Tuning a minibinder against an ArsR family transcriptional regulator

The target is an ArsR family transcriptional regulator, possibly one domain of it, with this sequence: MCNNHGRENRCGKFGERIRKLKGLTKALHCPTRWDIIDIIGRGEAKTKEIRQGMKNRGYGLSNPGLYYHLSELKDAGVIEVSGYVEEGRGAPEKKWKLAREKIEIDLVGSGE

The starting design is a minibinder of 79 residues: NSMDDMQQTMVDVFQEVKRQYPDDPEGFVRDFLKSDPQDFHSREKKADFLQVIFDLMRENGYSERTLRYARRAIRILRQ

The two are predicted to dock like this:
């Protein structure tokens, strides 16, 4: 276990990679989120379309559950808001797209 | 970044709650209480997440009625 007092200097560089890897693992180890990614695909999907696509795949996903999954994917850099669409009454609906098609982590330090 | 990742995620969720439930914050709490705890990793984590939402509601001036409803929901989750 890293010594907390000396950790910043030695673990600062490695700590950044470890945090990124932990963030990606947390976001992507959940099968539910892979289905969300698949529904979005290489295009765009509104939150409602993601919800309907998840329902079509057998999930009983609540709004809070969906919002949490989307936020986790967004915070990990997997998806991003690509725009908003008016849906009649209420707030405009978010559109989502993949932020990237691949995730790469440089093992040898050139990805500073 | 001094804010832990769970709190940042819940700030994002809270902003969406404000957008989607502007006149029905208790409806959101009800939907949250009914949610599958596995979507939040565990029943314990789910309760912790709702606690963060409660704190954000209080900081944003939500009614005492709404806060009592959310507090009751947290107690149910922590039983």
């Amino acid at each position: 276990m890293c010594n907390n007092h000396g950790r910043e200097n030695r673990c600062g560089k490695f700590g950044e990679r470890i945090r990124k890897l932990k963030g990606l693992t947390k976001a992507l180890h959940c099968p539910t989120r892979w289905d969300i990614i698949d529904i979005i695909g290489r295009g765009e999907a509104k939150t409602k379309e993601i919800r309907q696509g998840m329902k079509n795949r057998g999930y009983g996903l609540s709004n809070p559950g969906l919002y949490y999954h989307l936020s986790e994917l967004k915070d990990a850099g997997v998806i991003e808001v690509s725009g908003y669409v008016e849906e009649g009454r209420g707030a405009p609906e978010k559109k989502w797209k993949l932020a990237r098609e691949k995730i790469e982590i440089d093992l040898v330090g050139s990805g500073e | 970044n001094s804010m832990d990742d769970m709190q940042q995620t819940m700030v994002d969720v809270f902003q969406e709650v404000k957008r989607q439930y502007p006149d029905d914050p208790e409806g959101f709490v009800r939907d949250f209480l009914k949610s599958d705890p596995q979507d939040f990793h565990s029943r314990e984590k789910k309760a912790d997440f709702l606690q963060v939402i409660f704190d954000l509601m209080r900081e944003n001036g939500y009614s005492e009625r709404t806060l009592r409803y959310a507090r009751r929901a947290i107690r149910i989750l922590r039983q």

All structures and effects on binding described here come from computation, and none has been measured in an experiment.

The binder sits against a helical stretch of the target that displays P64, Y67 and Y68. Its first helix lays T9 and M10 on target Y68, and V13, E16 and Q20 on target Y67, while D12 and E16 form salt bridges with target K74 and K94, respectively. From the binder's second helix, F28, D31 and F32 gather around target P64. Binder F40, in the following loop, covers target P64, G65 and Y68, and F49 in the third helix also meets that tyrosine. Each mutant is made from the running best, initially this design, and compared with it.

1. R19Y/F28Y/F40L/F49Y ranks far lower than the starting design. The mutant cannot be placed reliably on the target, so only the old contacts offer clues. Binder F28 and F49, which lie against target P64 and Y68, each acquire a hydroxyl, F40 loses its ring, and R19 near target P92 loses its charge. Burying a hydroxyl without a partner is generally costly, but any of the four replacements could be responsible.

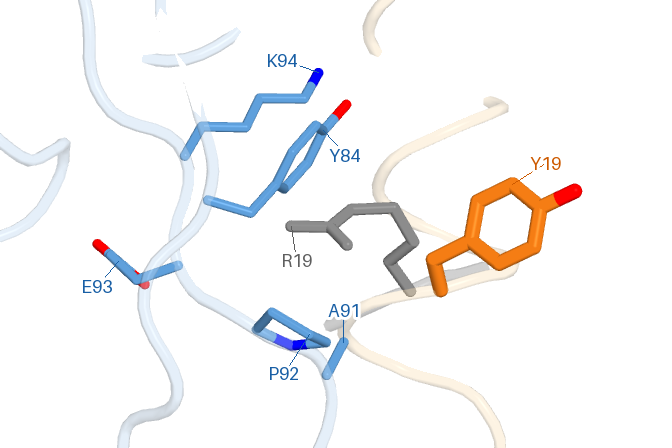
R19Y laid onto the earlier pose near target Y84, A91 and P92, with the old side chain gray, the new one orange and target residues blue. In every panel, a dashed line is a polar contact in that particular model; the text counts only contacts that most of the models share.

2. R19I/S35A ranks higher and becomes the running best. In the first helix, R19 rests on target Y84 and A91 and hydrogen bonds to the P92 backbone, but it also lies near the positive K94. Isoleucine instead sits against target E93 and K94, plausibly relieving that repulsion. In the loop, A35 gives up the serine's hydrogen bond to target S62, while binder E16 and Q20 gain bonds to target T47 and E93. Both replacements are carried forward, and neither can be credited alone.

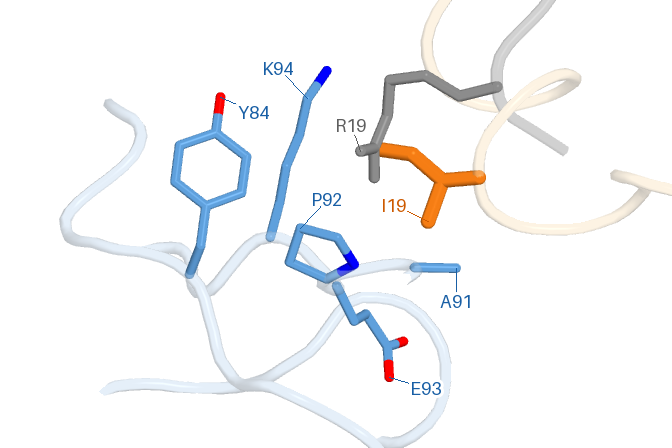
R19I beside target Y84, A91, P92, E93 and K94.

3. With M10L/Q20E, the design ranks far lower. Binder position 10 only grazes target Y68 with either side chain. The clearer change is at Q20, which contacts target K48 and Y67 and hydrogen bonds to E93. Glutamate keeps the Y67 contact but puts a negative charge beside E93, so a hydrogen bond probably gives way to repulsion. Binder H41 also loses its bond to target Y68.

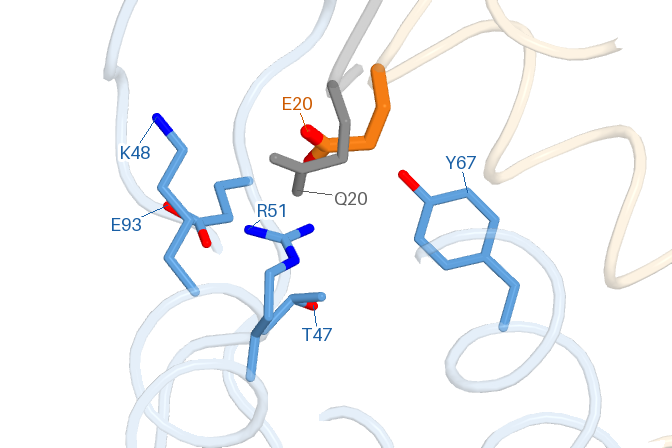
Q20E among target T47, K48, R51, Y67 and E93.

4. The mutant T9N/V17I/I19R/Q20A ranks far lower than the running best. Several new contacts along the first helix look attractive: N9 hydrogen bonds to target D75 in place of E72, I17 reaches target Y67, and R19 pairs with target E93. However, A20 loses the glutamine's bond to E93, binder D12 loses its bond to target S71, and the binder shifts. New contacts need not add up to a better interface.

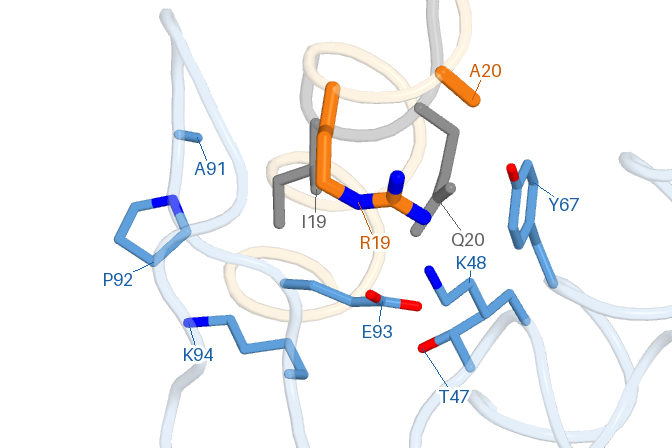
I19R and Q20A near target K48, Y67, P92, E93 and K94.

5. Q15E/D31N/F32I/D39E also ranks far lower, and no dependable pose emerges. In the running best, binder Q15 brushes target K94, D31 and F32 touch target P64, and D39 lies against target G65. A branched isoleucine or a longer acid might fit these spots poorly, but the contacts do not settle the cause.

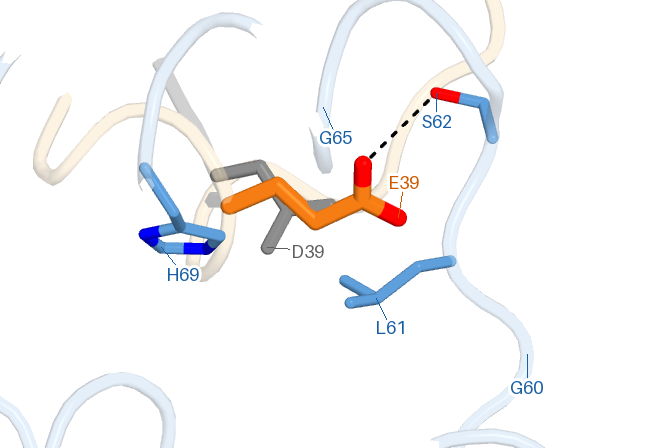
D39E beside target G60, L61, S62, G65 and H69.

6. Combining E16D/F32I/D39E/F40Y gives a much lower rank, with the binder's placement left uncertain. Binder E16 normally reaches target T47, Y67 and K94, and aspartate, one carbon shorter, may struggle to keep the salt bridge. F40Y adds a polar group to a ring seated on target P64 and Y68. Two replacements are shared with the previous mutant, so they remain suspects too.

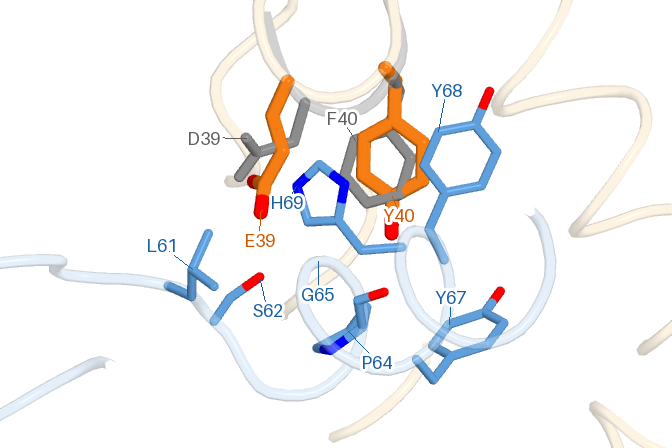
D39E and F40Y with target P64, G65, Y67, Y68 and H69.

7. Q8R/D31E/F32V/K45R ranks higher, and all four replacements join the running best. Binder Q8 has no lasting contact, whereas arginine forms a salt bridge with target D75. E31 and V32 both stay on target P64, and R45 in the third helix just reaches target Y68. Binder M6, T9 and D39 gain packing against target Y68, E72 and L61, respectively, although the hydrogen bonds from D12 to target S71 and from E16 to target T47 disappear. The new charge pair is a plausible contributor, but it is not tested alone.

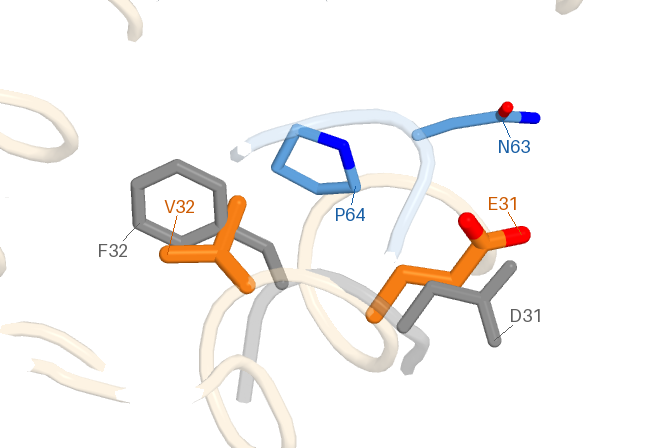
D31E and F32V next to target N63 and P64.

8. Against this new running best, R8D/V32I/F40A/F49I ranks far lower. No trustworthy pose is available to inspect. Aspartate at binder position 8 would face target D75 with a like charge, and removing the rings of binder F40 and F49 would strip much of the cover from target P64 and Y68. Either could weaken predicted binding.

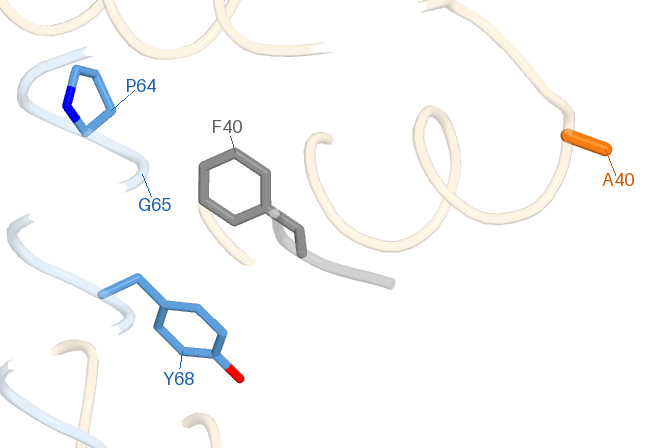
F40A laid onto the earlier pose, with target P64, G65 and Y68.

9. R8H/V13I/E31F/D39M ranks far lower as well, without settling into a credible pose. Histidine is shorter than arginine and mostly neutral, making it a poor partner for target D75. Methionine is unlikely to keep the hydrogen bond that binder D39 now makes to target H69. The larger I13 and F31 might also crowd target Y67 and P64.

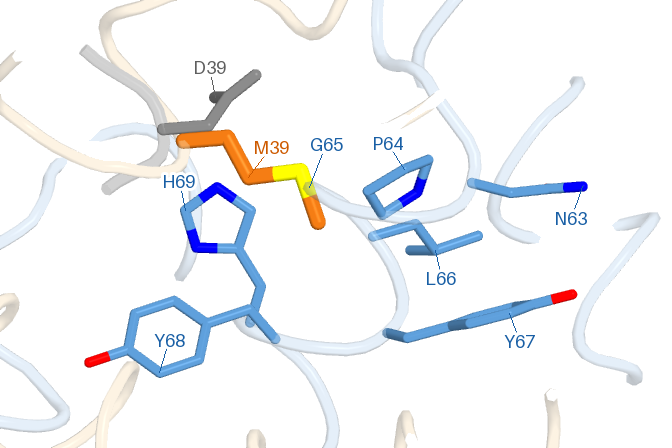
D39M laid onto the earlier pose, along target residues N63 to H69.

10. The pair I19R/Q20E ranks far lower. In the running best, binder I19 rests on target P92 and Q20 hydrogen bonds to that residue's backbone. Arginine gains salt bridges with target E87 and E93 but approaches the positive K48, while E20 makes only glancing contacts. At the other end of the helix, the bridge from binder R8 to target D75 is lost. The new charge pairs apparently do not make up for these losses.

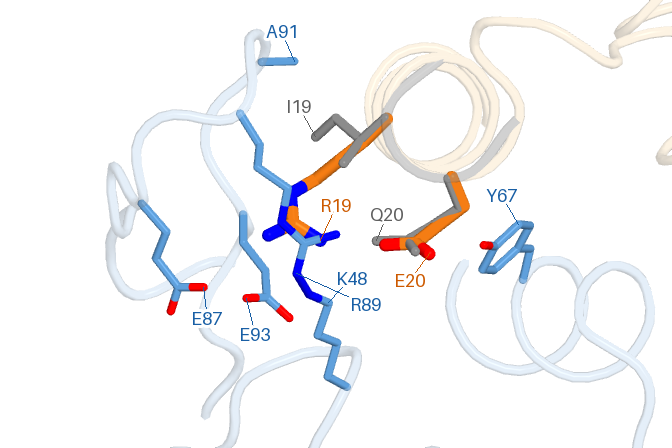
I19R and Q20E near target K48, Y67, E87 and E93, with the old binder laid onto the new pose.

11. For E31R/F40Y, the rank is much lower and the pose is unresolved. Both original binder residues touch target P64, and F40 also covers G65 and Y68. The added hydroxyl may not be tolerated on this largely nonpolar patch, in keeping with mutant 6, although the charge reversal at position 31 could also be responsible.

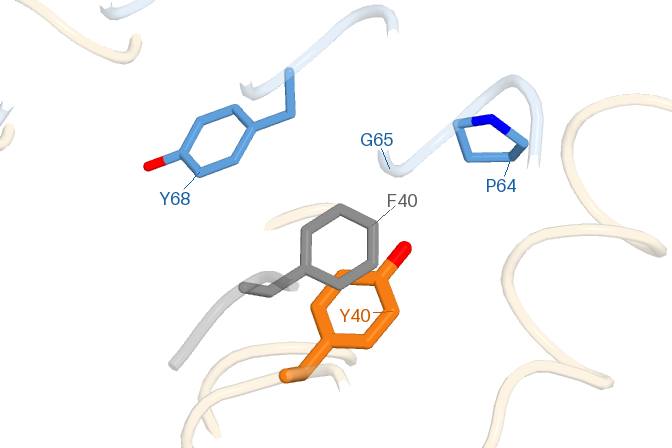
F40Y laid onto the earlier pose, against target P64, G65 and Y68.

12. T9G/D12A/Q20E/A35S ranks far below the running best. Three polar links from the first helix disappear: T9 to target E72, D12 to target K74, and Q20 to the target P92 backbone. Glycine also tends to destabilize helices. Binder S35 regains its hydrogen bond to target S62, and the backbone of A12 bonds to target K94, but E16 loses its salt bridge to that lysine and D39 its bond to target H69. The losses seem to dominate.

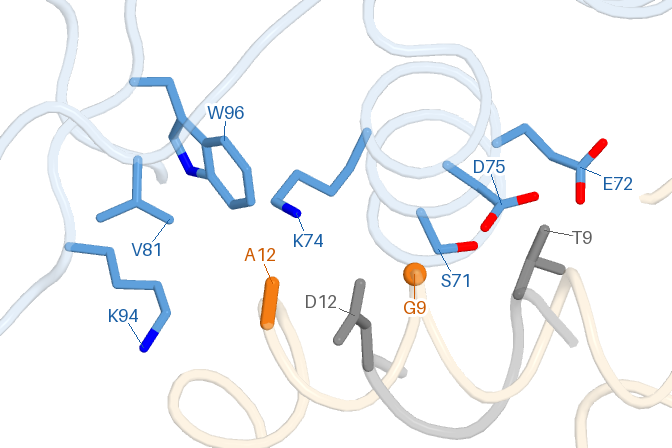
T9G and D12A near target S71, E72, K74, D75 and K94.

13. A far lower rank follows from M10F/Q20I/F28L/A35R, whose position on the target is uncertain. Isoleucine's side chain cannot supply the hydrogen bond from binder Q20 to target P92, and leucine offers target P64 and Y67 less surface than F28 does. F10 and R35 add bulk near target Y68 and S62. These possible costs cannot be separated.

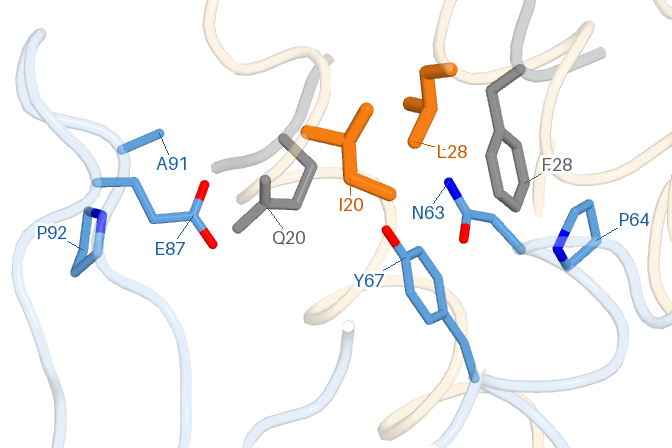
Q20I and F28L laid onto the earlier pose, near target N63, P64, Y67 and P92.

14. A35S/F40R ranks far lower, and the binder adopts a different pose. Where binder F40 spans target P64, G65 and Y68, arginine keeps no consistent contact. S35 only skims target G65 and Y68 and does not recover its bond to S62. Serine is compatible with the original pose in the starting design, so exchanging a nonpolar ring for a charged chain is the likelier cause of the move.

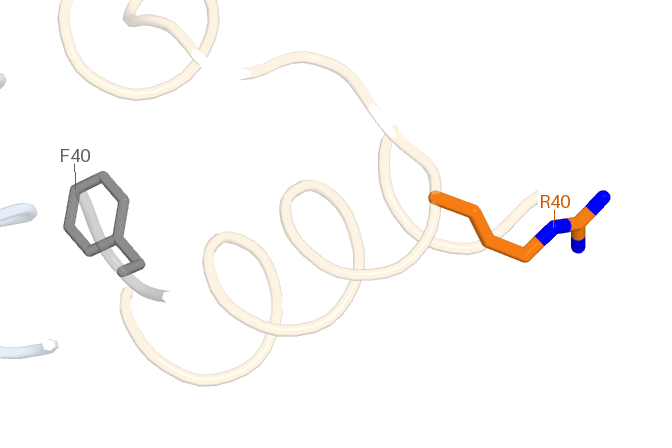
F40R with the old binder laid onto the new pose, and no target residue near enough to draw.

15. V13I/E16I/F28L/A35M ranks much lower and yields no reliable complex. Binder V13, E16 and F28 all touch target Y67, so three neighbors of that ring change shape together, while M35 adds bulk near target S62. E16I also removes the charge that pairs with target K94. Extra hydrophobic character probably cannot stand in for matched shape and charge here.

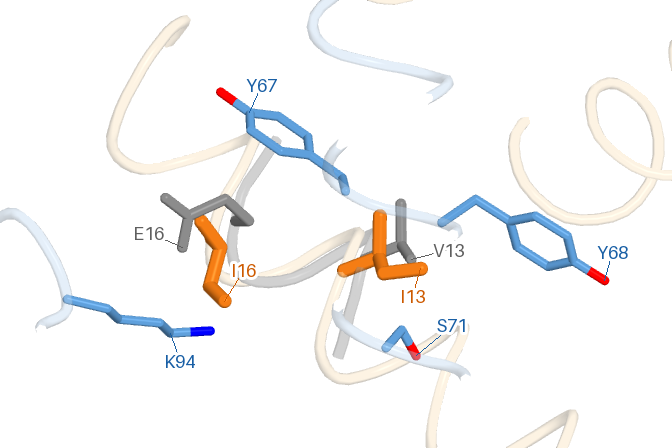
V13I and E16I laid onto the earlier pose, with target Y67, Y68, S71 and K94.

16. Q15E/I19Q/E31D/A35S ranks far lower. Locally, little changes: binder E15 brushes target K94, Q19 loosens the contact with target P92, D31 stays on target P64, and S35 hydrogen bonds to target S62. Farther away, binder M6 and T9 lose packing on target Y68 and E72, and R8 loses its bridge to target D75. Mutant 10 shows the same losses, suggesting that the seating of the first helix matters, though the local contacts do not explain so large a drop.

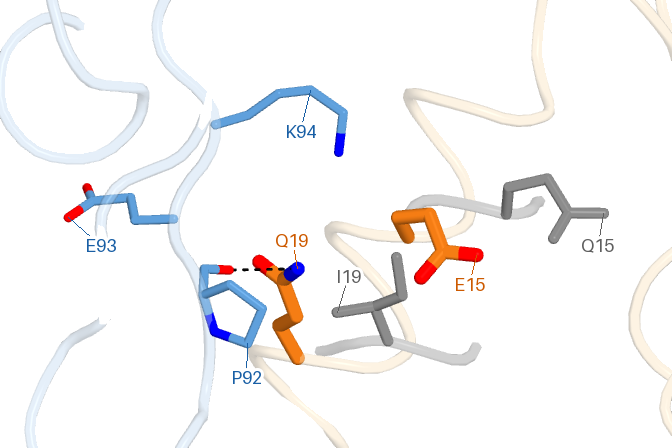
I19Q and Q15E beside target P92, E93 and K94.

The best design overall is mutant 7, which carries Q8R/R19I/D31E/F32V/S35A/K45R, ranks far higher than the start and has a confidently predicted interface: NSMDDMQRTMVDVFQEVKIQYPDDPEGFVREVLKADPQDFHSRERKADFLQVIFDLMRENGYSERTLRYARRAIRILRQ

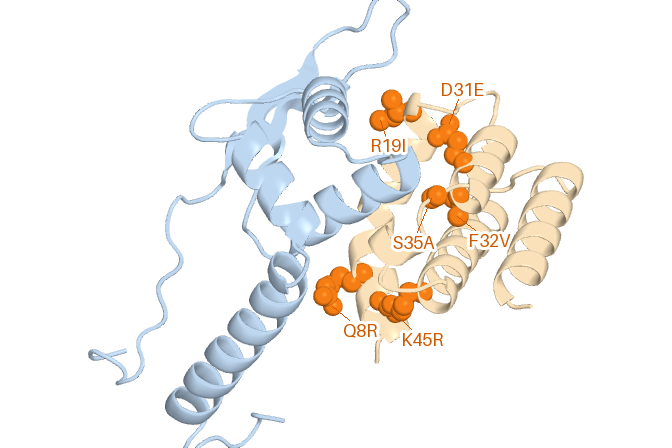
The whole final complex, with the target pale blue, the binder pale orange and side chains that differ from the start as orange spheres.

The predictions favor a binder that covers target P64, Y67 and Y68 with fitted, mostly nonpolar side chains: phenylalanines at 28, 40 and 49, methionines at 6 and 10, and valines at 13 and 32, with E31 alongside. Around this center they favor complementary charges, with binder D5, R8, D12 and E16 facing target K26, D75, K74 and K94, respectively. Binder T9, Q20, Y21 and D39 add hydrogen bonds to target E72, the P92 backbone, N63 and H69. A nonpolar isoleucine at 19 and a small alanine at 35 complete the preferred set.

Because every mutant combines replacements, the cautions rest on patterns. Every mutant that replaces binder F40 or Q20 ranks far lower, even with close relatives such as tyrosine or glutamate, and so does every one that alters E16, F28, D39 or F49. The predictions therefore favor keeping those rings and polar partners, and avoiding hydroxyls or charges in place of the central phenylalanines, an acid at position 20, and new salt bridges that come at the expense of the first helix's existing contacts.